The binder covers a mostly helical surface of an archaeal Nitrosopumilus output domain-containing protein, where two stretches of the chain present hydrophobic side chains among acidic ones.

Target sequence: MVENKGIPSSQELVAIAIEDALNEMGDPTLEIVSNRLFQEYRCSLLDCADHPDYLANVLKEIFGYAHIAIVEKIRNNLGEFAYEEPVEEFVRVLSK

The binder is an antibody Fv with a heavy chain (HC) and a light chain (LC), starting as: VH: QVQLVQSGAEVKKPGASVKVSCKAFGYTFTDSFIHWVRQAPGQGLEWVGWIYPKSGKTNYAQKFQGRVTMTRDTSISTAYMELSRLRSDDTAVYYCARYLLGMMAYDIWGQGTMVTVSS VL: DIQMTQSPSSVSASVGDRVTIACRASESIVNLLNWYQQRPGKAPQLLIYAADFLHSGVPSRFSGSGSGTDFTLTINSLQPEDFATYYCQQGRMSNSTFGGGTKLEIK

Predicted structure:
Amino acid sequence: MVENKGIPSSQELVAIAIEDALNEMGDPTLEIVSNRLFQEYRCSLLDCADHPDYLANVLKEIFGYAHIAIVEKIRNNLGEFAYEEPVEEFVRVLSK
Amino acid sequence: QVQLVQSGAEVKKPGASVKVSCKAFGYTFTDSFIHWVRQAPGQGLEWVGWIYPKSGKTNYAQKFQGRVTMTRDTSISTAYMELSRLRSDDTAVYYCARYLLGMMAYDIWGQGTMVTVSS
Amino acid sequence: DIQMTQSPSSVSASVGDRVTIACRASESIVNLLNWYQQRPGKAPQLLIYAADFLHSGVPSRFSGSGSGTDFTLTINSLQPEDFATYYCQQGRMSNSTFGGGTKLEIK
Repeated sequence: MVENKGIPSSQELVAIAIEDALNEMGDPTLEIVSNRLFQEYRCSLLDCADHPDYLANVLKEIFGYAHIAIVEKIRNNLGEFAYEEPVEEFVRVLSK
Repeated sequence: QVQLVQSGAEVKKPGASVKVSCKAFGYTFTDSFIHWVRQAPGQGLEWVGWIYPKSGKTNYAQKFQGRVTMTRDTSISTAYMELSRLRSDDTAVYYCARYLLGMMAYDIWGQGTMVTVSS
Repeated sequence: DIQMTQSPSSVSASVGDRVTIACRASESIVNLLNWYQQRPGKAPQLLIYAADFLHSGVPSRFSGSGSGTDFTLTINSLQPEDFATYYCQQGRMSNSTFGGGTKLEIK
């Protein structure tokens, strides 16, 4: 992975935070979530930055009550960026 | 009725291998993970690893890396755990358990397979 | 990786008593904490998942609480069938770990 000297886009930050959270849950969970997002919404992880409601629905469907842990991990992976627009709006909607 | 049925008890000598089977009934075998957990006599539960039957992907505890192999045969809804180069401290009951992402927990356990390693 | 510390290792109690069992994770696991009951000679059975949700068929005298690193299993009004060993377990599947267990014995 080549680090860009500029700040990654909000879409890139969100996608990385989601990927890292799902990989920590276990190897195939990223693939399972990505496939469900595509099947239900024709949405990639990058696209989900603009559609946090799609991600929220998929996480609830797959993980039930445990989805709360995944959402909190995503928020933690975003760090201080979670308090800056447009990422703050993504986090607010995802957490509902 | 959902259940996991394991193969019978095994007695082995040090240095041998054992292969334990775990057959699934009453659900779609490829929809969930199978974990293996062992318990030495009088001791607690120790995670060995998991297999995802849909893909055949596995993940093993570091302690068992290089000695354990988990496989499955989806045509007969059966998971397998093979442990090689057995030692006396491998004596334990070996359980398979279904892990559901919807709970992130083991909701169904096999009855266990006693593996005894003695000279 | 995450270490699960369970206490006490054993407890002696009478039918009708209220018992609590503690479990601590070495880092936050949010609500990914499960409780299992194991009767002598039997496989473990799921009691509680996601910290405080009762698995189907589990009596309401069992309850779970906690979030983050500190979790508790409570058994109200112990029954004879509750004398067993109890295990907590962090629910992430990348490195599933169990607490050391708590043996609940009749006095």

Every structure and binding outcome here comes from computation, and nothing has been measured. Numbering is sequential along each chain. Binder residues carry HC or LC, and unprefixed residues belong to the target. Each mutant is built on and compared with the template, the best design so far.

Is LC S94R tolerated without loss of affinity, given that this CDR-L3 serine hydrogen-bonds to the backbone of target E24?

No, predicted affinity falls, and the starting design remains the template. Arginine rests against E24 but loses the hydrogen bond, perhaps because its polar end extends too far to meet a nearby backbone.

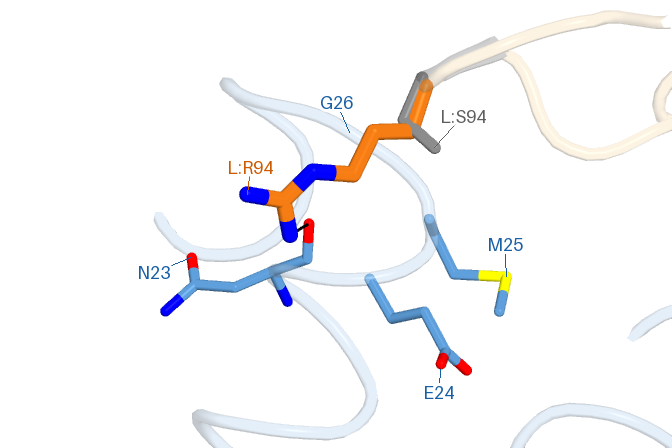
LC S94R near target N23, E24, M25 and G26, with the old side chain gray, the new one orange and target residues blue. Dashes in these pictures mark polar contacts in a single prediction; only those that persist from model to model count as bonds in the text.

HC M104, in CDR-H3, lies against target M25, F63 and A66. Does HC M104W damage the interface?

Yes, binding is predicted to suffer badly, and methionine stays. The mutant cannot be placed reliably on the target. A likely explanation is that this hydrophobic patch accommodates a slim, flexible chain but has no room for a rigid double ring.

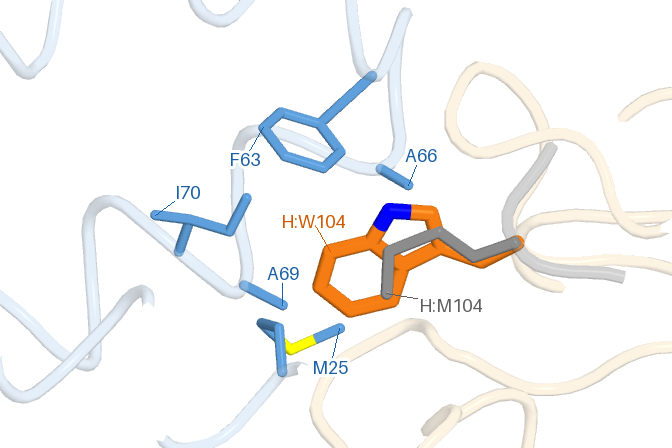
HC M104W among target M25, F63, A66, A69 and I70.

HC K57 grazes target D27, LC N31 hydrogen-bonds to the backbone of Y65, and LC A50 just reaches Y65. What does HC K57N/LC N31A/LC A50I do to affinity?

It lowers predicted affinity sharply, so the template stands. No dependable binding geometry emerges. Alanine cannot make the amide's hydrogen bond and isoleucine may crowd Y65, but the three effects cannot be separated.

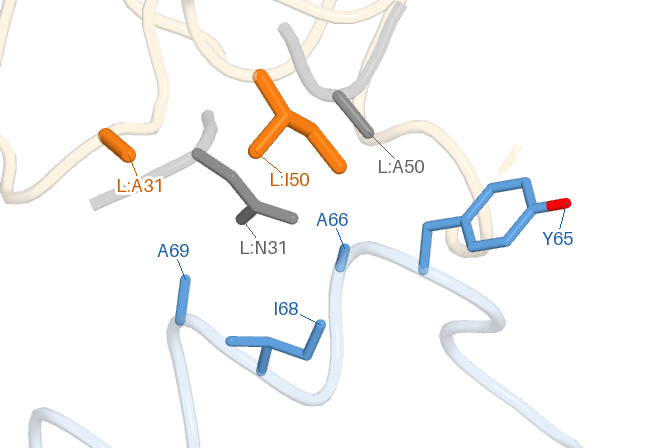
LC N31A/LC A50I beside target Y65, A66, I68 and A69.

Can the design take LC S94N without losing affinity, when the serine being replaced bonds to the backbone of target E24?

Yes, and predicted affinity even improves, so LC N94 enters the template. Asparagine lightly brushes N23, E24, M25 and G26. A compact polar group may suit this turn better than a long arginine, although such faint contacts do not explain the gain.

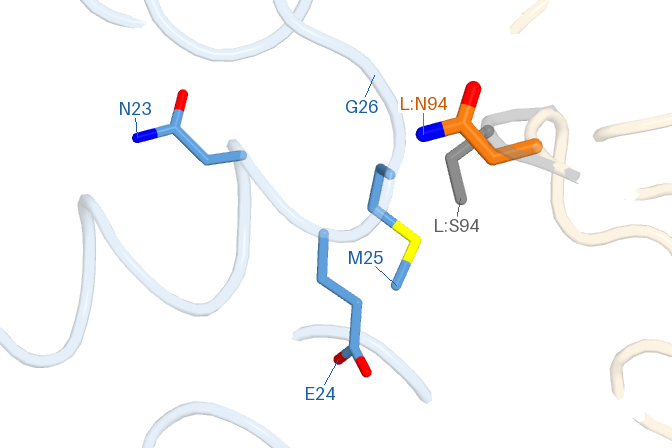
LC S94N alongside target N23, E24, M25 and G26.

HC G102 shares a backbone hydrogen bond with target I62, and LC F53, in CDR-L2, leans on Y65. Does HC G102W/LC F53R harm the interface?

No, binding is expected to benefit, and both swaps are carried forward. Tryptophan keeps the backbone bond. Arginine lies against Y65 and adds a hydrogen bond to it, while framework residue LC Y49 loses its contact there. The added bond may help, but neither swap is tested alone.

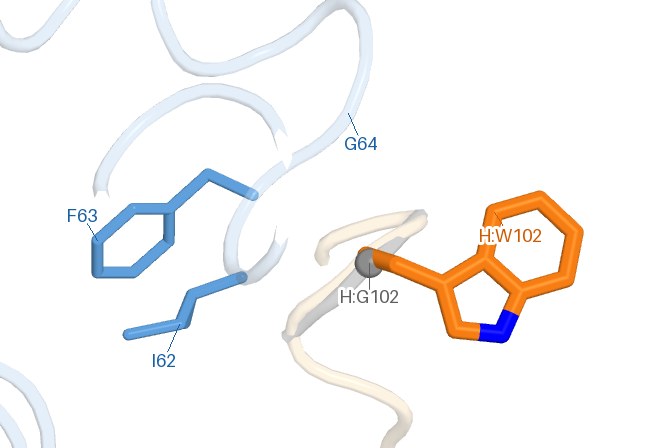
HC G102W next to target I62, F63 and G64.

HC L101 touches target T29, I32, I62 and F63, while LC R53 contacts and hydrogen-bonds to Y65. How does HC L101K/LC R53N change affinity?

Predicted affinity drops steeply, and neither swap is kept. The modelled complex is too uncertain to show contacts. Lysine would put a charge into a largely hydrophobic site, which is probably costly, and asparagine may be too short to reach Y65.

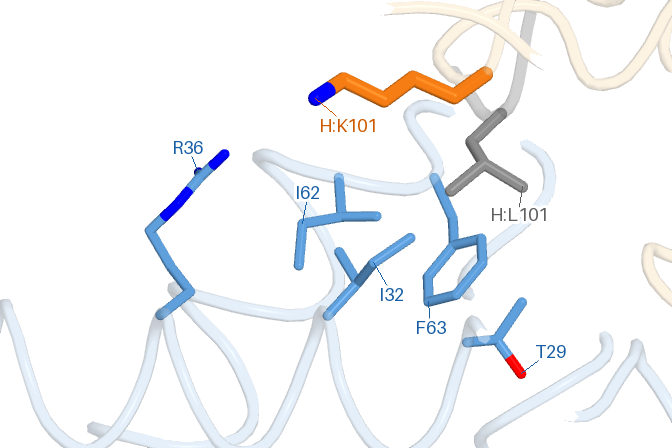
HC L101K, overlaid on the template's pose, with target T29, I32, R36, I62 and F63.

LC N31 and LC R53 both hydrogen-bond to target Y65, the former through that tyrosine's backbone. Is LC N31I/LC R53S tolerated?

No, the predicted loss of affinity is large, and the template is unchanged. Isoleucine touches Y65 and I68 without the hydrogen bond, and serine makes no lasting contact. Added hydrophobic contact apparently fails to make up for what the two polar residues supply.

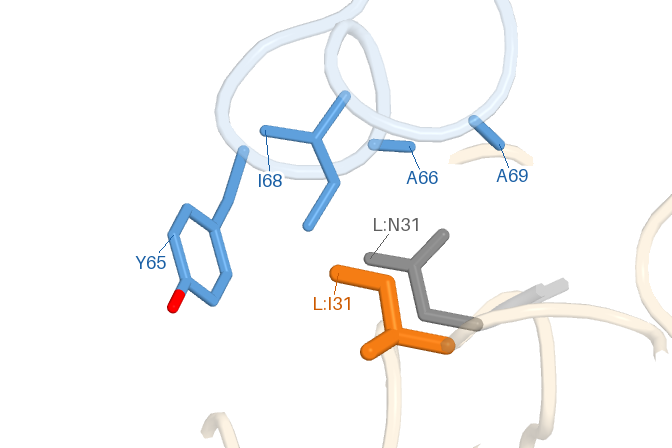
LC N31I facing target Y65, A66, I68 and A69.

HC F33, in CDR-H1, sits against target P28 and I32, while LC N31 and LC R53 hold Y65. Would HC F33L/LC N31E/LC R53L damage the interface?

Yes, computed binding is far worse, and the mutant is set aside. It has no trustworthy placement. The loss of an aromatic face at P28, the removal of hydrogen-bond donors at Y65 and a new negative charge near an acidic surface could each contribute.

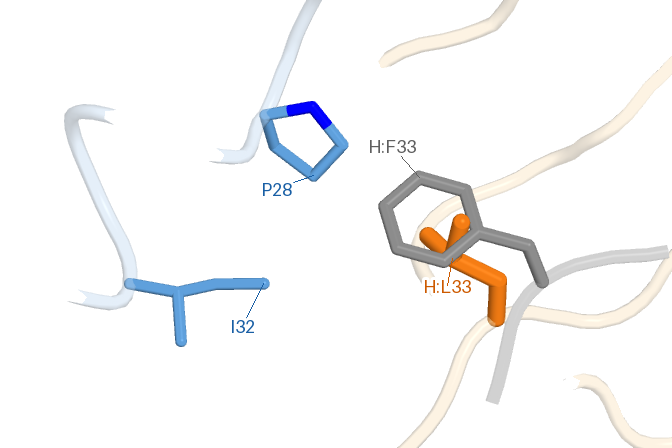
HC F33L with target P28 and I32.

HC W50, in CDR-H2, covers target P28, and HC M104 meets M25, F63 and A66. What happens to affinity with HC W50R/HC M104W?

It falls greatly in the prediction, so both original residues stay. The binding arrangement is unresolved. Because HC M104W alone is already very damaging in the starting design, this pair says little about arginine at HC 50.

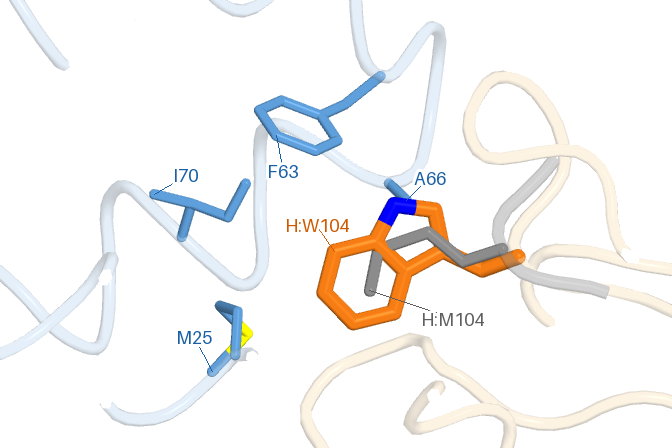
HC M104W set against target M25, F63, A66 and I70.

Is LC R53H tolerated, considering that the arginine both lies along target Y65 and hydrogen-bonds to it?

Yes, predicted affinity is about the same, and the template keeps arginine. Histidine touches Y65 without forming the hydrogen bond. This suggests that the bond is dispensable when a ring maintains contact with the tyrosine.

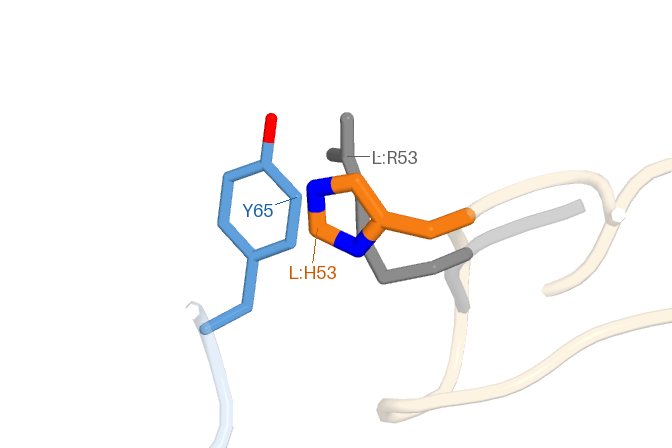
LC R53H beside target Y65.

LC V30, in CDR-L1, contacts target I68, A69 and E72, and LC M93 contacts M25. Does LC V30W/LC M93N hurt the interface?

Yes, binding is predicted to weaken severely, and the pair is dropped. No reliable complex is available to inspect. Tryptophan may be too bulky against the helix, and asparagine offers M25 less hydrophobic surface, so either could be responsible.

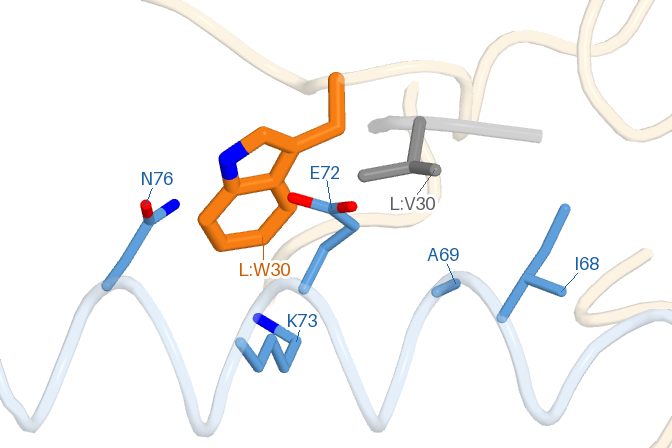
LC V30W near target I68, A69, E72, K73 and N76.

LC R92 forms a salt bridge with target E24 in the starting design, but in the current template it simply rests on M25. What does LC R92L do to affinity?

It leaves predicted affinity roughly unchanged, and the swap is not adopted. Leucine preserves the M25 contact, so the charge seems unnecessary. Elsewhere LC N31 gains contact with I68, HC L101 loses T29, and LC R53 loses its hydrogen bond to Y65.

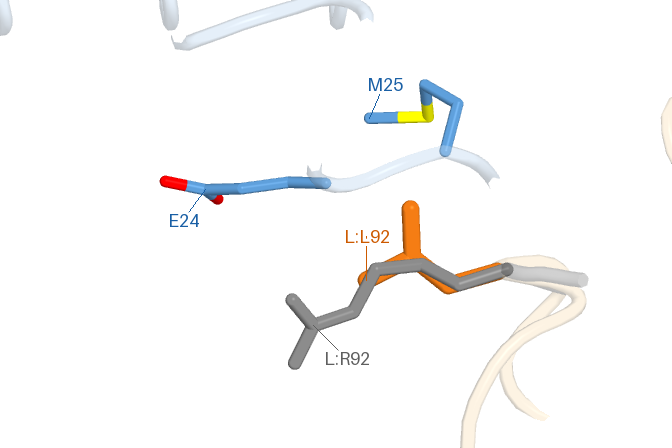
LC R92L next to target E24 and M25.

HC Y52 lies on target P28 and I32. HC K57 now touches P28 and forms a salt bridge with D27, while LC N94 skims N23 through G26. Can HC Y52N/HC K57R/LC N94L be made without losing affinity?

No, predicted affinity is much lower, and the template holds. With the mutant's position uncertain, the cause stays open. Arginine conserves the charge, so the missing aromatic ring and the nonpolar leucine at the turn are the more natural suspects.

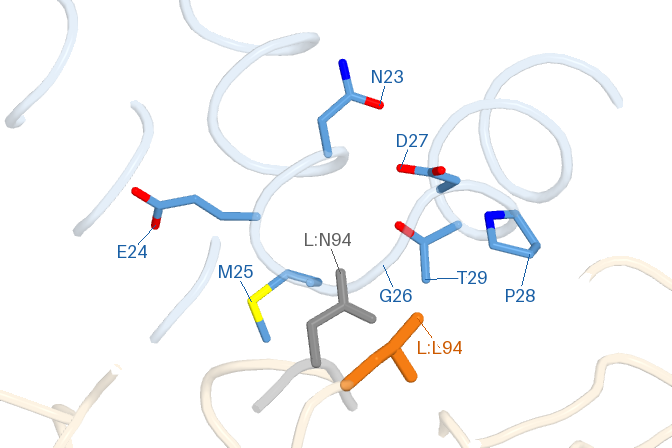
LC N94L, superimposed on the template's pose, with target N23 through T29.

Does HC Y52R/HC L101M damage the interface, where the tyrosine meets target P28 and I32 and the leucine meets T29, I32, I62 and F63?

Yes, modelled binding suffers heavily, and neither swap is retained. Yet arginine still reaches P28 and I32, methionine keeps all but T29, and LC M93 regains a backbone hydrogen bond with M25. The contacts do not account for so large a loss, though a charged group may be a poor substitute for a ring on this nonpolar patch.

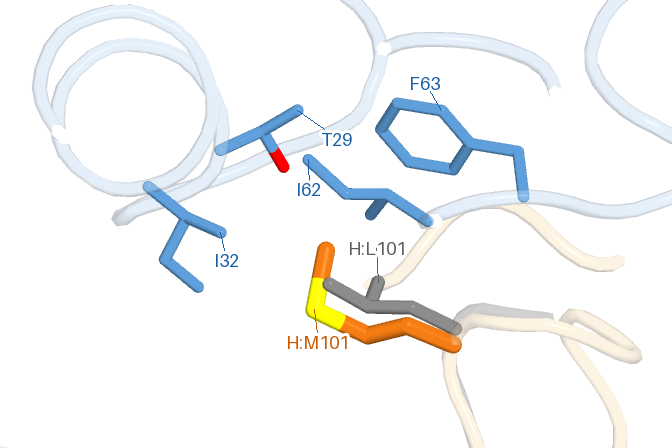
HC L101M among target T29, I32, I62 and F63.

HC W102 is hydrogen-bonded to target I62, backbone to backbone. What effect does HC W102P have on affinity?

It lowers predicted affinity, and tryptophan stays. Proline only grazes I62 through Y65, and the backbone bond is gone, as are the HC F33 contact with I32 and the LC R53 hydrogen bond to Y65. Proline lacks an amide hydrogen and restricts the loop's shape, either of which could break a bond that glycine and tryptophan both make.

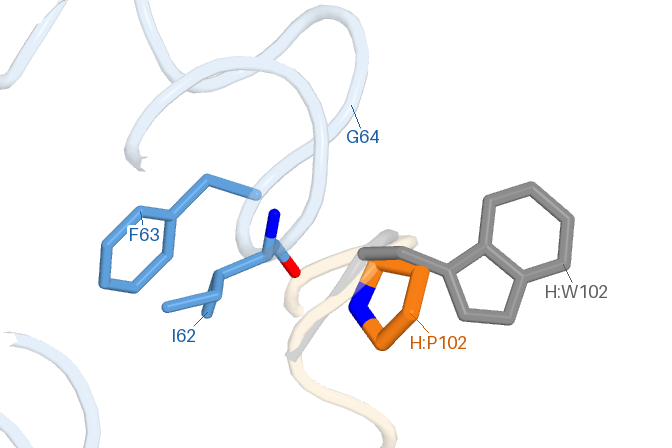
HC W102P alongside target I62, F63 and G64.

With the methionine nestled among target M25, F63 and A66, is HC M104P tolerated?

No, computed affinity falls a long way, and the swap is rejected. No well-defined complex results. Proline probably cannot reach across the patch and may distort CDR-H3. Together with the tryptophan result, this points to a need for both length and flexibility.

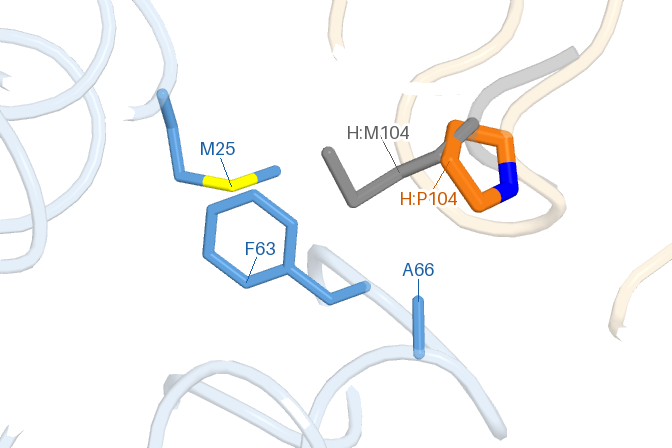
HC M104P facing target M25, F63 and A66.

LC V30 sits against target I68, A69 and E72, and LC R92 against M25. Is LC V30D/LC R92S harmful to the interface?

Yes, binding is expected to suffer, and the template stays. Aspartate keeps A69 and E72 but loses I68, and it brings a negative charge close to that of E72. Serine has no consistent partner. Both repulsion and lost hydrophobic contact are plausible causes.

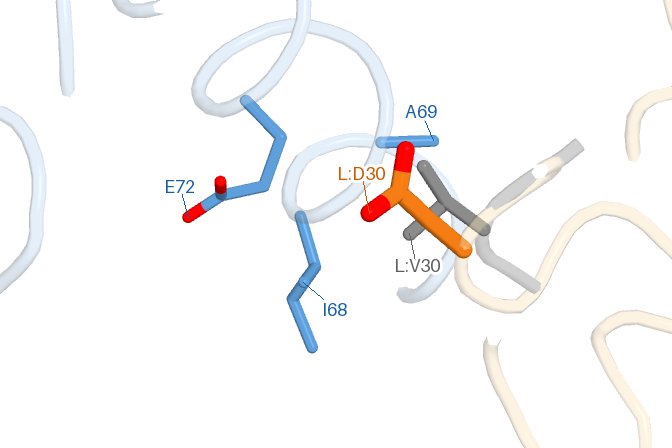
LC V30D with target I68, A69 and E72.

HC W102 bonds to the backbone of target I62, LC R53 touches and hydrogen-bonds to Y65, and LC R92 contacts M25. What does HC W102Y/LC R53H/LC R92N do to affinity?

It raises predicted affinity, and this mutant becomes the template. Tyrosine keeps the I62 bond and adds contact with E61 and G64, histidine rests on Y65 without a hydrogen bond, and asparagine retains M25. LC Y49 and LC A50 also settle against Y65 and LC N31 reaches I68, while HC L101 loses T29. Since LC R53H and a different LC 92 swap are each about neutral alone, the tyrosine is a plausible contributor, but no mutant isolates it.

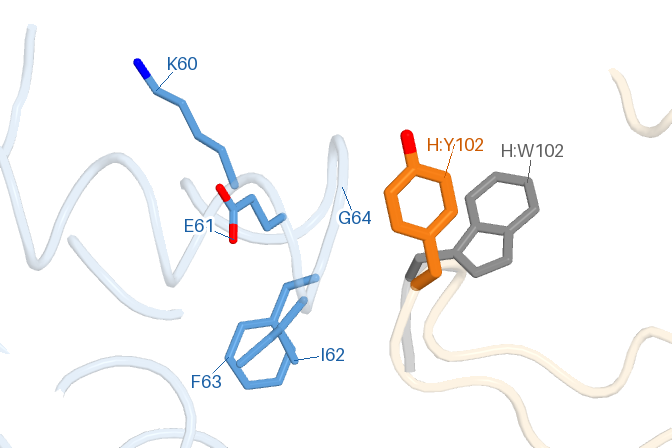
HC W102Y beside target K60, E61, I62, F63 and G64.

This design ranks highest in the series, with predicted binding far better than the start and a confidently modelled interface. It differs from the start by HC G102Y/LC F53H/LC R92N/LC S94N.

Final sequence: VH: QVQLVQSGAEVKKPGASVKVSCKAFGYTFTDSFIHWVRQAPGQGLEWVGWIYPKSGKTNYAQKFQGRVTMTRDTSISTAYMELSRLRSDDTAVYYCARYLLYMMAYDIWGQGTMVTVSS VL: DIQMTQSPSSVSASVGDRVTIACRASESIVNLLNWYQQRPGKAPQLLIYAADHLHSGVPSRFSGSGSGTDFTLTINSLQPEDFATYYCQQGNMNNSTFGGGTKLEIK

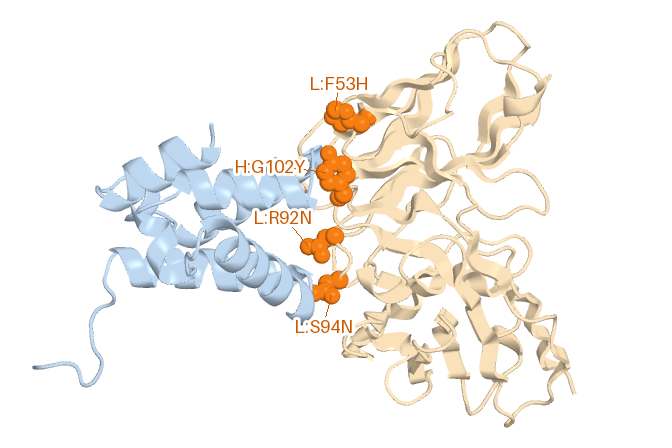
The whole final complex, with the target pale blue, the binder pale orange and the side chains that differ from the start as orange spheres.

The predictions favor a binder that covers this target's hydrophobic patches with closely fitting side chains. Aromatic rings at HC 33, HC 50 and HC 52 surround target P28, with HC K57 pairing with neighboring D27. Leucine at HC 101 spans I32, I62 and F63, flexible methionine at HC 104 fits M25, F63 and A66, and LC V30 and LC L32 lie along the helix around A69. Of these, only HC 104 is tested alone.

They also favor hydrogen bonds to the target's backbone, which in the final model link HC 102 to I62, LC N31 to Y65 and LC N94 to E24. The best-ranked designs have an aromatic residue at HC 102 and histidine or arginine at LC 53 against Y65. LC 92 appears permissive among residues that still reach M25.

The predictions disfavor proline at HC 102 or HC 104, tryptophan at HC 104 and arginine at LC 94. With less certainty, because those swaps come in groups, they also argue against charge at HC 101, an acidic or bulky residue at LC 30, removing the rings around P28 and giving up the amide at LC 31.